Researcher: The target is a bacterial Nudix hydrolase domain-containing protein.

Target sequence: MTDKTSAGVLLFRRTNGETIEVLLGHMGGPFFARKDDGAWSIPKGEYEPELEDARAAASREFHEELGLFVPPGDWIPLGDVRYGSGRGKKTLTVWAVESDLDLTDMVPGTFEMEWPPRSGKQATFPEIDRADWFDLATAQQKLGTGQRPYLERLREHLAQA

Starting minibinder sequence: MKHIIINMYFKVPPDQIRMFYQLMKEARRMLINMVGKIDSKIEVNKEEGTATAIFEVDIADKYVDELLDEVDDFKEFAKLFFPDPKIEVEEQ

Co-folded model of the target and the binder:
């Protein structure tokens, strides 16, 4: 079985010079359409570590999910979420990048599924149906539970800088 | 941390196997959004008209109730696709 490894980019910005906001994407498709809390994600995706370096994968997946490129800037490593044995495999590796990205031209990647069920019709849905900026406290509520540690890691990094 | 095993069982007519795989992709998207990584095994038995999926996840104890709520929501969503889905959760 191939390991399932993902990489992502957490954009953040400073509003009014004081408030940190992060960019999250809302999961698309009919299961998530009416969900909000817990239904947002850091732009991320799976890659093959033997074929692609994690930062390259994070950039590629950001563009695939949003149709926008990761803006230029320093990449701040926020590390990995680990599981399995105590020295287990990486599951998700995230970098933070400070940027104020304009979302107007967002063009998300898509997936297909039969919808409505048993209709014989294939419908196309965005992987990420909208993106928005949230302060860290709000982002804690929006973000899927497994990704929430990255918000604290970002806060800790910025407090040390 | 809790190790959670989610067992799903469906009656899947052979002409609806593609729809079953799409539903399983949605299950995977839901679980990965919650836990970041999952282990999964998905099997279809065309002769019996059945399909199973087993998802294994590790989650912090404080988020187990949120996971269980999402699995319940997914079960209601799955009823739109297949009659009487059986979804059982084992906590370890």
């Amino acid at each position: 079985m191939t390991d399932k490894t993902s990489a992502g980019v957490l954009l953040f910005r400073r509003t009014n010079g004081e408030t940190i906001e992060v960019l999250l994407g809302h999961m698309g498709g009919p299961f998530f359409a009416r969900k909000d809390d817990g239904a947002w994600s850091i732009p991320k995706g799976e890659y093959e570590p033997e074929l692609e370096d994690a930062r390259a994968a994070a950039s590629r997946e950001f563009h695939e999910e949003l149709g926008l490129f990761v803006p230029p800037g320093d990449w701040i490593p926020l590390g990995d979420v680990r599981y399995g044995s105590g020295r287990g495999k990486k599951t998700l590796t995230v970098w933070a990048v400070e940027s104020d990205l304009d979302l107007t031209d967002m063009v998300p990647g898509t997936f297909e599924m039969e919808w409505p069920p048993r209709s014989g019709k294939q419908a196309t849905f965005p992987e990420i149906d909208r993106a928005d900026w949230f302060d860290l406290a709000t982002a804690q509520q929006k973000l899927g539970t497994g990704q929430r540690p990255y918000l604290e890691r970002l806060r800790e990094h910025l407090a040390q800088a | 941390m809790k190790h959670i095993i989610i067992n799903m069982y469906f009656k899947v007519p052979p002409d609806q196997i593609r729809m079953f795989y799409q539903l399983m992709k949605e299950a995977r998207r839901m679980l990965i959004n919650m836990v970041g990584k999952i282990d999964s095994k998905i099997e279809v038995n065309k002769e019996e008209g059945t399909a199973t999926a087993i998802f294994e996840v590790d989650i912090a104890d404080k988020y187990v109730d949120e996971l269980l709520d999402e699995v319940d929501d997914f079960k209601e969503f799955a009823k739109l696709f297949f009659p009487d889905p059986k979804i059982e959760v084992e906590e370890q």

Modeller: Every structure and binding outcome here is computed, not measured.

Researcher: Binder Glu70 forms a salt bridge with target Lys35. What does Glu70 to Asp do?

Modeller: Predicted binding is about the same, so the starting sequence remains the working design. The shorter acid still reaches Lys35.

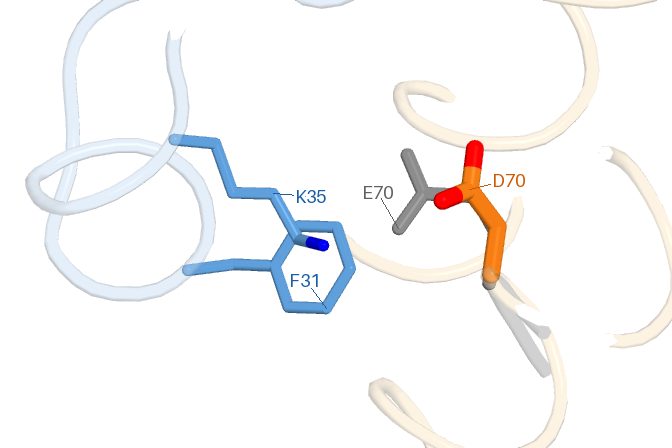
Glu70 to Asp beside target Phe31 and Lys35, with the old side chain gray, the new one orange and target residues blue. The close-ups each come from a single predicted structure, whose polar contacts are dashed; the text follows the consensus of the predictions, so the two can differ.

Researcher: And Glu70 to Gln, which removes that bridge's negative charge?

Modeller: It is computed to be neutral and is not kept. Gln only grazes target Phe31 and Lys35, suggesting that this bridge is dispensable.

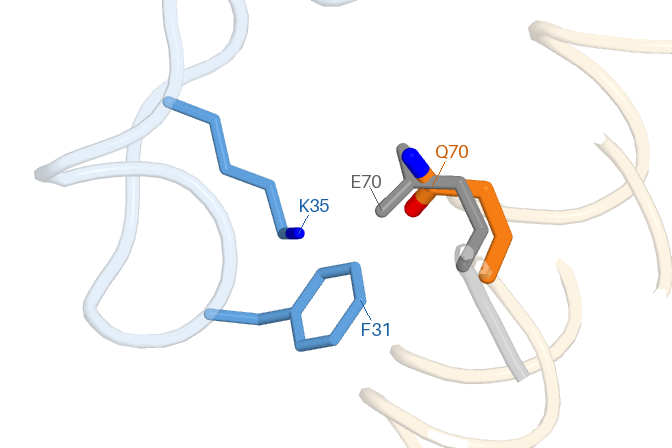
Glu70 to Gln beside target Phe31 and Lys35.

Researcher: One variant combines Gln16 to Arg, Arg18 to Lys, Gln22 to Ile and Tyr63 to Phe. The old residues, respectively, brush target Arg118 and Gln122 and rest against Met113 and Thr145.

Modeller: That is a large predicted loss. The binder shifts, positions 16, 18 and 22 have no stable contacts, and Phe63 lies against target Gly28 and Phe32. Binder Met19 and Glu26 also lose packing. The first helix seems to loosen its hold, though no single edit can be blamed.

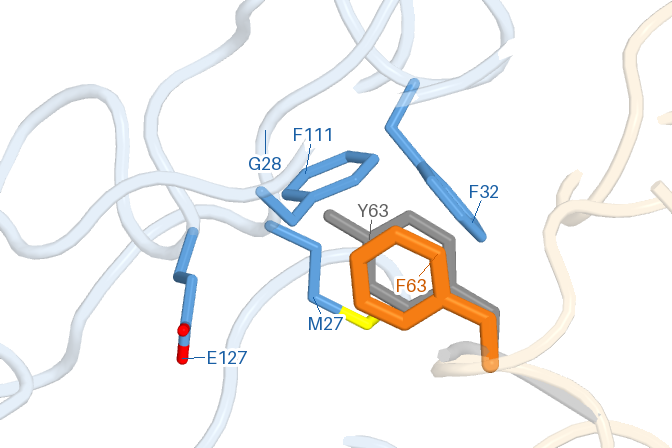
Tyr63 to Phe near target Gly28 and Phe32, with the old binder overlaid on the new pose.

Researcher: What about Asn33 to Leu, in the first helix? Asn touches target Met27 and hydrogen-bonds to Gln147 and the Gly38 backbone.

Modeller: This is a predicted gain, and Leu33 enters the working design. It nestles among target Met27, Phe32, Ala39, Ser41 and Gly144, while its backbone bonds to those of Thr145 and Gly146. This largely nonpolar pocket probably rewards burying a hydrophobic side chain more than satisfying an amide.

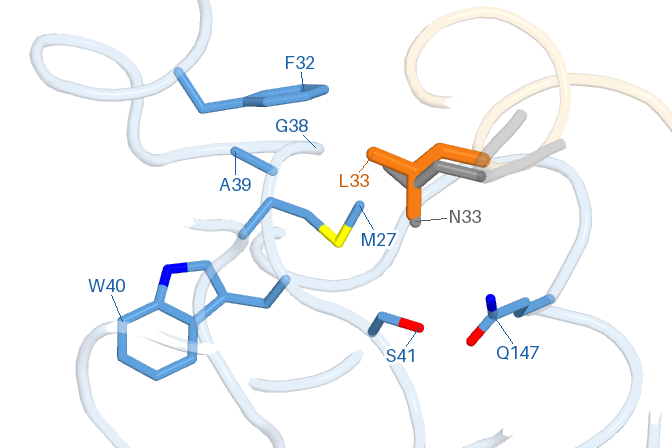
Asn33 to Leu among target Met27, Phe32, Gly38, Ala39, Ser41 and Gln147.

Researcher: Binder Asp69, in the second helix, has no lasting target contact. Does Asp69 to Asn matter?

Modeller: The prediction hardly moves, and Asp stays. Asn finds no partner either, which likely explains the indifference.

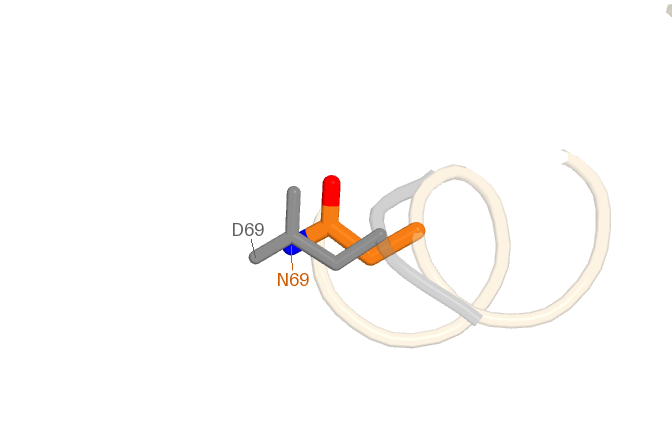
Asp69 to Asn, with no target residue near enough to draw.

Researcher: Consider Arg28 to Gln, Arg29 to Ser, Lys37 to Gln and Phe77 to Leu. Arg28 pairs with target Glu46. Arg29 lies against target Met27, Phe32 and Phe111, bonds to the Gly28 and Glu127 backbones, and salt-bridges Glu127. Lys37 touches target Tyr83, and Phe77 meets target Pro30, Phe31, Met113 and Trp115.

Modeller: The variant is a far poorer predicted binder. In a shifted pose, Gln28 and Ser29 scarcely reach the target, and Leu77 retains only Phe31 and Trp115. Gln37 bonds to the target backbone at Tyr83, Gly84 and Gly86, but that apparently cannot repay the lost salt bridges and packing.

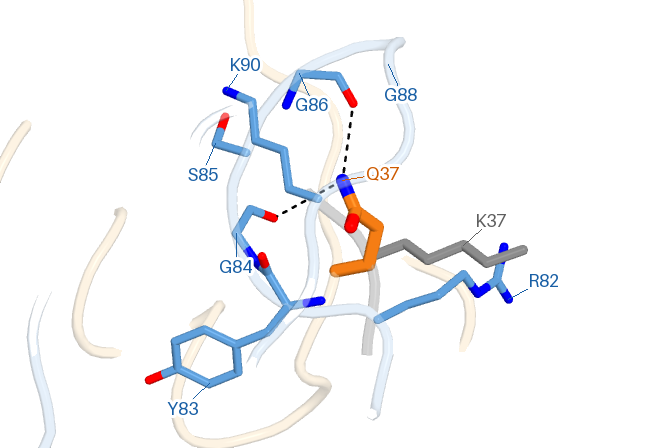
Lys37 to Gln beside target Arg82, Tyr83, Gly84 and Gly86.

Researcher: Binder Met34 uses its backbone to bond to target Thr145 and Gly146. How does Met34 to Gln fare?

Modeller: It comes out level in the prediction, so the working design is unchanged. Gln keeps those bonds and adds others to the target's Gly38 backbone and Thr145. The cost of taking an amide out of water may offset them.

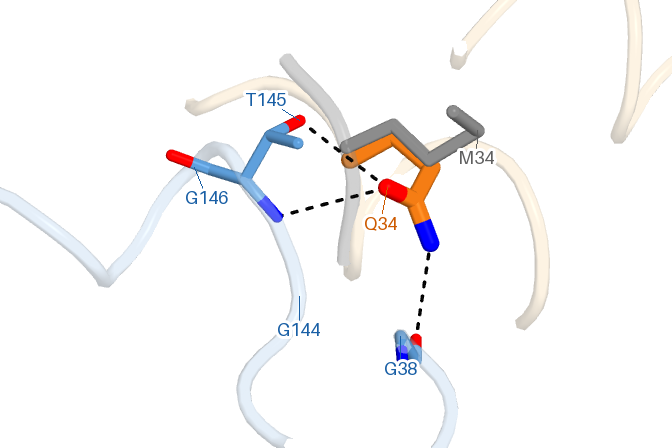
Met34 to Gln near target Gly38, Thr145 and Gly146.

Researcher: What of Met34 to His, Asp39 to Leu, Tyr63 to Ser and Phe77 to Ile together? Met34 has those backbone bonds, Asp39 has no regular partner, Tyr63 touches target Thr145, and Phe77 covers the patch around target Phe31 and Trp115.

Modeller: The combination is computed to be strongly unfavorable. His34 loses the Gly146 bond, Leu39 meets target Asp3, Ser63 keeps Thr145, and Ile77 holds only Phe31. Thinner hydrophobic packing is a plausible cause, but the edits are not separated.

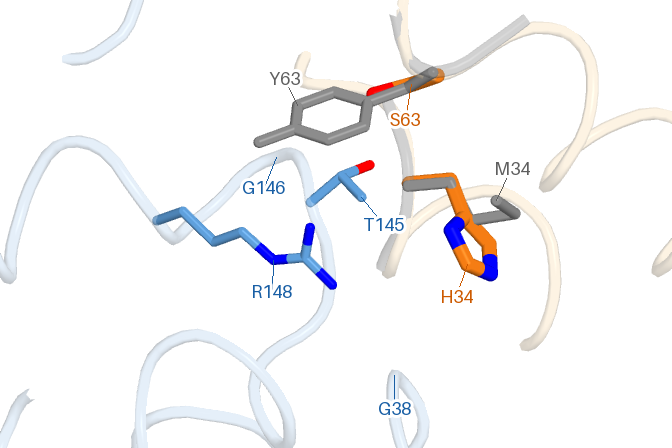
Met34 to His and Tyr63 to Ser near target Thr145, Gly146 and Arg148.

Researcher: Another variant has Arg29 to Pro, Glu66 to Asn, Asp73 to Asn and Phe77 to Leu. Arg29 and Phe77 have the contacts described, Glu66 skims target Thr145 and Arg148, and Asp73 touches target Phe31 and pairs with Lys35.

Modeller: The predicted loss is large. No reliable bound arrangement emerges, so new contacts cannot be read. Proline lacks the backbone hydrogen a helix needs, and might distort the first helix besides removing the arginine's interactions.

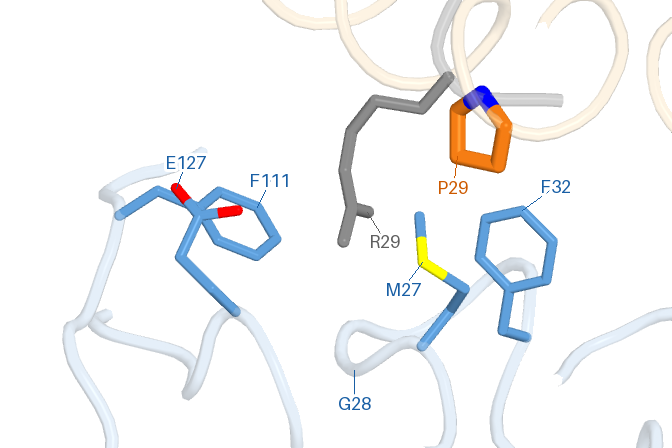
Arg29 to Pro, overlaid on the earlier pose, near target Met27, Phe32, Phe111 and Glu127.

Researcher: And Lys37 to Ile, where the binder's loop leans on target Tyr83?

Modeller: There is no clear predicted change, and it is not adopted. Ile touches target Tyr83, Lys90 and Thr91, so the positive charge appears unnecessary.

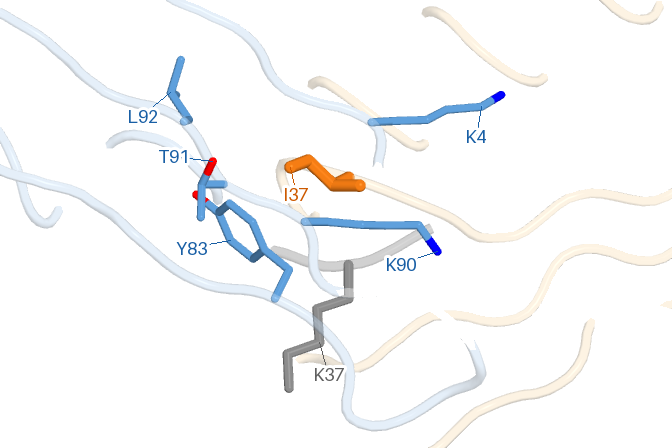
Lys37 to Ile near target Tyr83, Lys90 and Thr91, with the old binder overlaid on the new pose.

Researcher: Binder Gln22 rests on target Met113 and bonds to Gln122 and the Glu114 backbone. What follows from Gln22 to Asn?

Modeller: Predicted binding holds steady, and Gln stays. The shorter amide keeps Met113 but drops the hydrogen bonds, which may therefore contribute little.

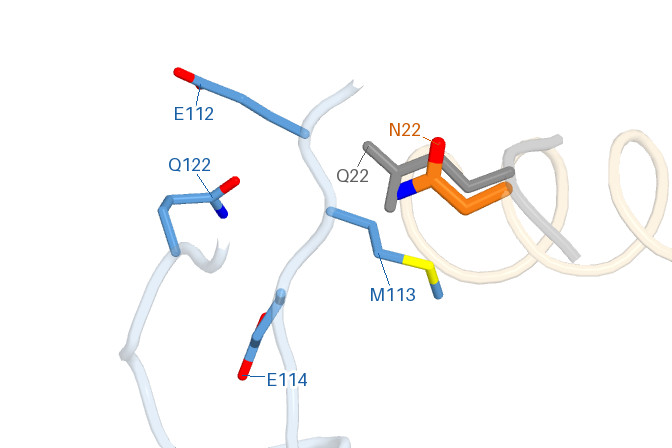
Gln22 to Asn beside target Met113, Glu114 and Gln122.

Researcher: How about Leu80 to Met, where the second helix touches target Pro117?

Modeller: It is a comparable predicted binder and is set aside. Met keeps Pro117 and adds target Trp115 and a backbone bond to Arg118. The contacts do not explain why this brings no benefit.

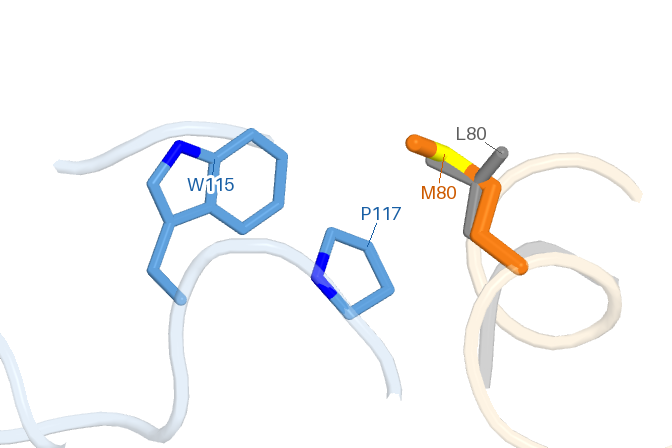
Leu80 to Met beside target Trp115 and Pro117.

Researcher: Asp73 to Val replaces an acid that touches target Phe31 and bridges to Lys35. What happens?

Modeller: The computed effect is negligible, so Asp remains. Val keeps Phe31 without the bridge, again suggesting that pairing with Lys35 is worth little at any one position.

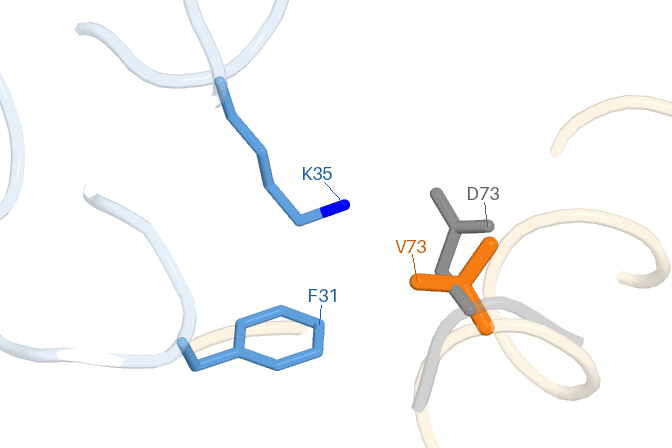
Asp73 to Val beside target Phe31 and Lys35.

Researcher: And Tyr63 to Asp, replacing the ring against target Thr145?

Modeller: Predicted binding is much the same, and Tyr is retained. Asp still touches Thr145, so that contact seems not to require a ring.

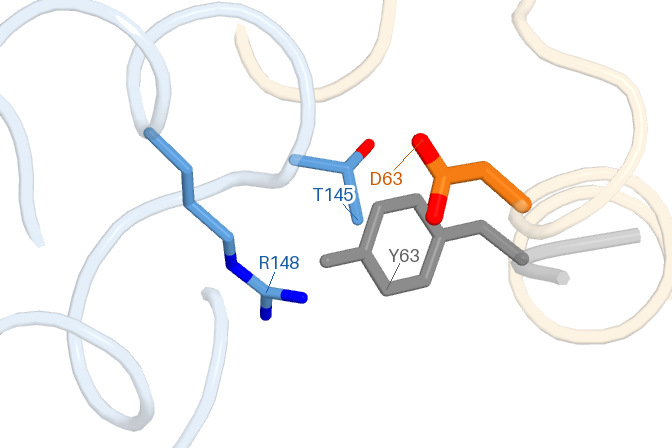
Tyr63 to Asp near target Thr145 and Arg148.

Researcher: Binder Phe81 sits against target Met113, Trp115 and Pro117, with a backbone bond to Arg118. What does Phe81 to His do?

Modeller: It is computed to be neutral and is not carried forward. His keeps only Trp115 and Pro117, where a flat, more polar ring may be enough.

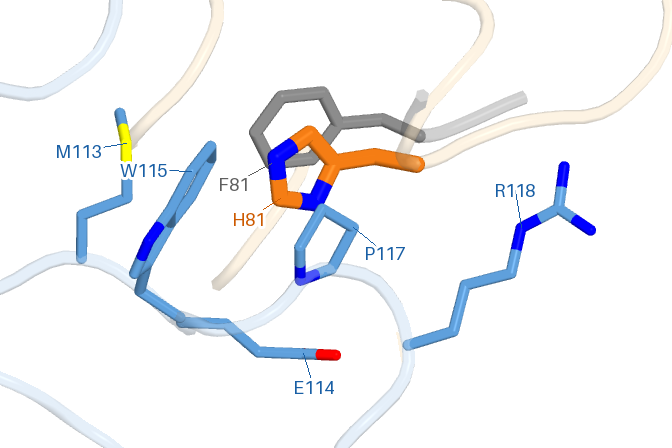
Phe81 to His near target Met113, Trp115, Pro117 and Arg118.

Researcher: Take Met34 to Gln, Lys37 to Ala, Glu70 to Asp and Leu80 to Gly together. Met34 bonds to target Thr145 and Gly146, while the others meet target Tyr83, Lys35 and Pro117, respectively.

Modeller: This variant is a better predicted binder and becomes the working design. Gln34 adds its bonds to target Gly38 and Thr145, Ala37 keeps Tyr83, Asp70 keeps Lys35, and Gly80 nearly lets go. Binder Glu66 also settles against target Thr145. The edits at 34 and 70 are each neutral alone, so the gain may come from the smaller residues at 37 and 80 or from the combination.

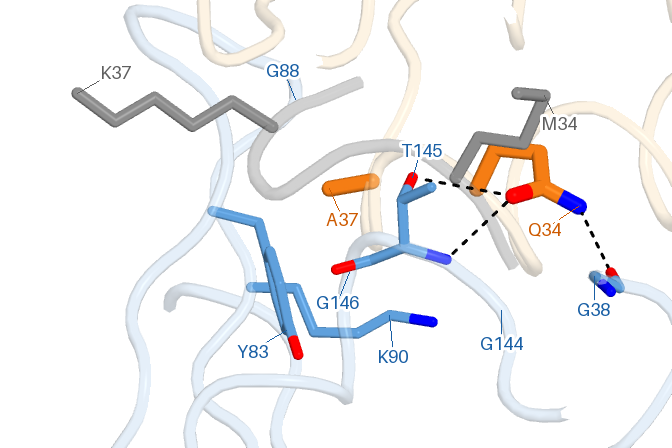
Met34 to Gln and Lys37 to Ala near target Gly38, Tyr83, Thr145 and Gly146.

Researcher: What about Arg18 to Leu, Tyr63 to Asp, Glu66 to Gln and Asp73 to Phe? Arg18 now pairs with target Glu112 and bonds to Gln122. Tyr63 and Glu66 both meet target Thr145 and Arg148, with Glu66 salt-bridging the latter. Asp73 still meets target Phe31 and Lys35.

Modeller: A predicted loss results. Leu18 and Asp63 make only glancing contact, Gln66 disengages, and Phe73 lies against Phe31 and Lys35. Giving up several salt bridges together may cost more than giving up one.

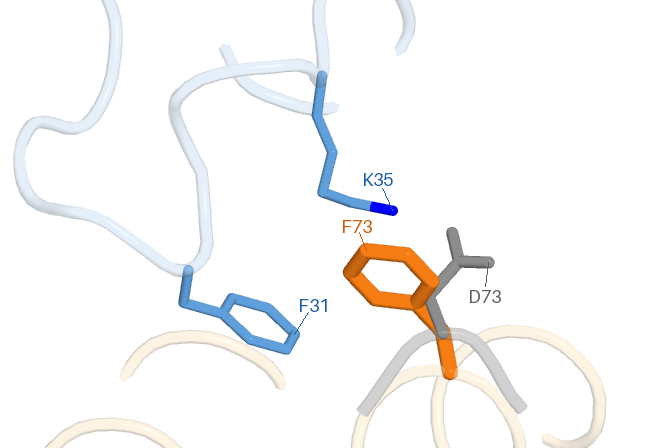
Asp73 to Phe beside target Phe31 and Lys35.

Researcher: And Gln34 to Val, Ile38 to Thr, Glu66 to Ala and Phe81 to Leu? Gln34 bonds to target Gly38, Thr145 and Gly146, and Ile38 brushes target Gly88. Glu66 pairs with target Arg148, and Phe81 covers target Met113, Trp115 and Pro117.

Modeller: These edits are computed to be unfavorable together. Val34 touches target Met27 and Gly144 but keeps only the Gly146 bond. Thr38 and Ala66 hardly engage, and Leu81 contacts Pro117 with a backbone bond to target Arg118. Lost polar bonds and lost ring packing could both contribute.

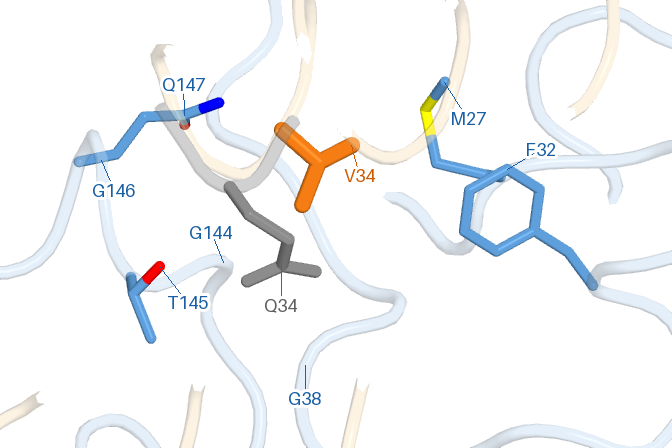
Gln34 to Val near target Met27, Gly38, Gly144, Thr145 and Gly146.

Researcher: Which design is best overall?

Modeller: The one carrying Asn33 to Leu, Met34 to Gln, Lys37 to Ala, Glu70 to Asp and Leu80 to Gly. It is a far better predicted binder than the start, with a confidently modelled interface.

Final sequence: MKHIIINMYFKVPPDQIRMFYQLMKEARRMLILQVGAIDSKIEVNKEEGTATAIFEVDIADKYVDELLDDVDDFKEFAKGFFPDPKIEVEEQ

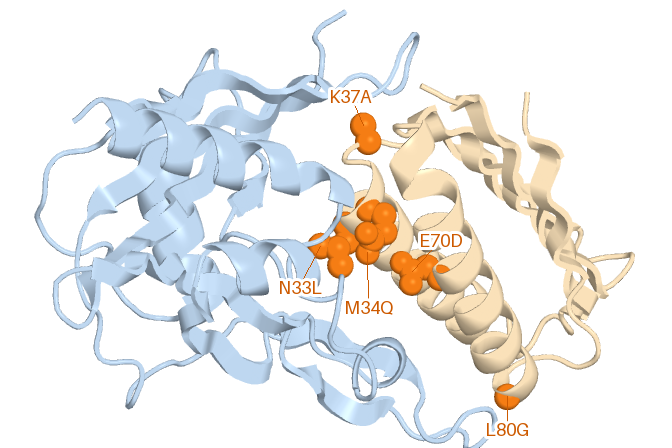
The final complex, with the target pale blue, the binder pale orange and side chains that differ from the start as orange spheres.

Researcher: What does this target want from a binder?

Modeller: The predictions most clearly favor a hydrophobic leucine at binder position 33, in the pocket by target Met27 and Phe32. They also favor Gln34, Ala37, Asp70 and Gly80 as a set.

Binder Arg29, pairing with target Glu127, and aromatic Phe77, against target Phe31 and Trp115, appear to carry much of the interface. Every variant replacing either shows a large predicted loss, although always alongside other edits. On weaker evidence, the predictions favor a ring at binder position 81 and charged partners for target Glu112 and Arg148 at binder positions 18 and 66.

Binder positions 22, 63, 69, 70 and 73 tolerate the single edits tried. The predictions argue against proline within the first helix, removing several salt bridges at once, and assuming that extra contacts mean stronger binding.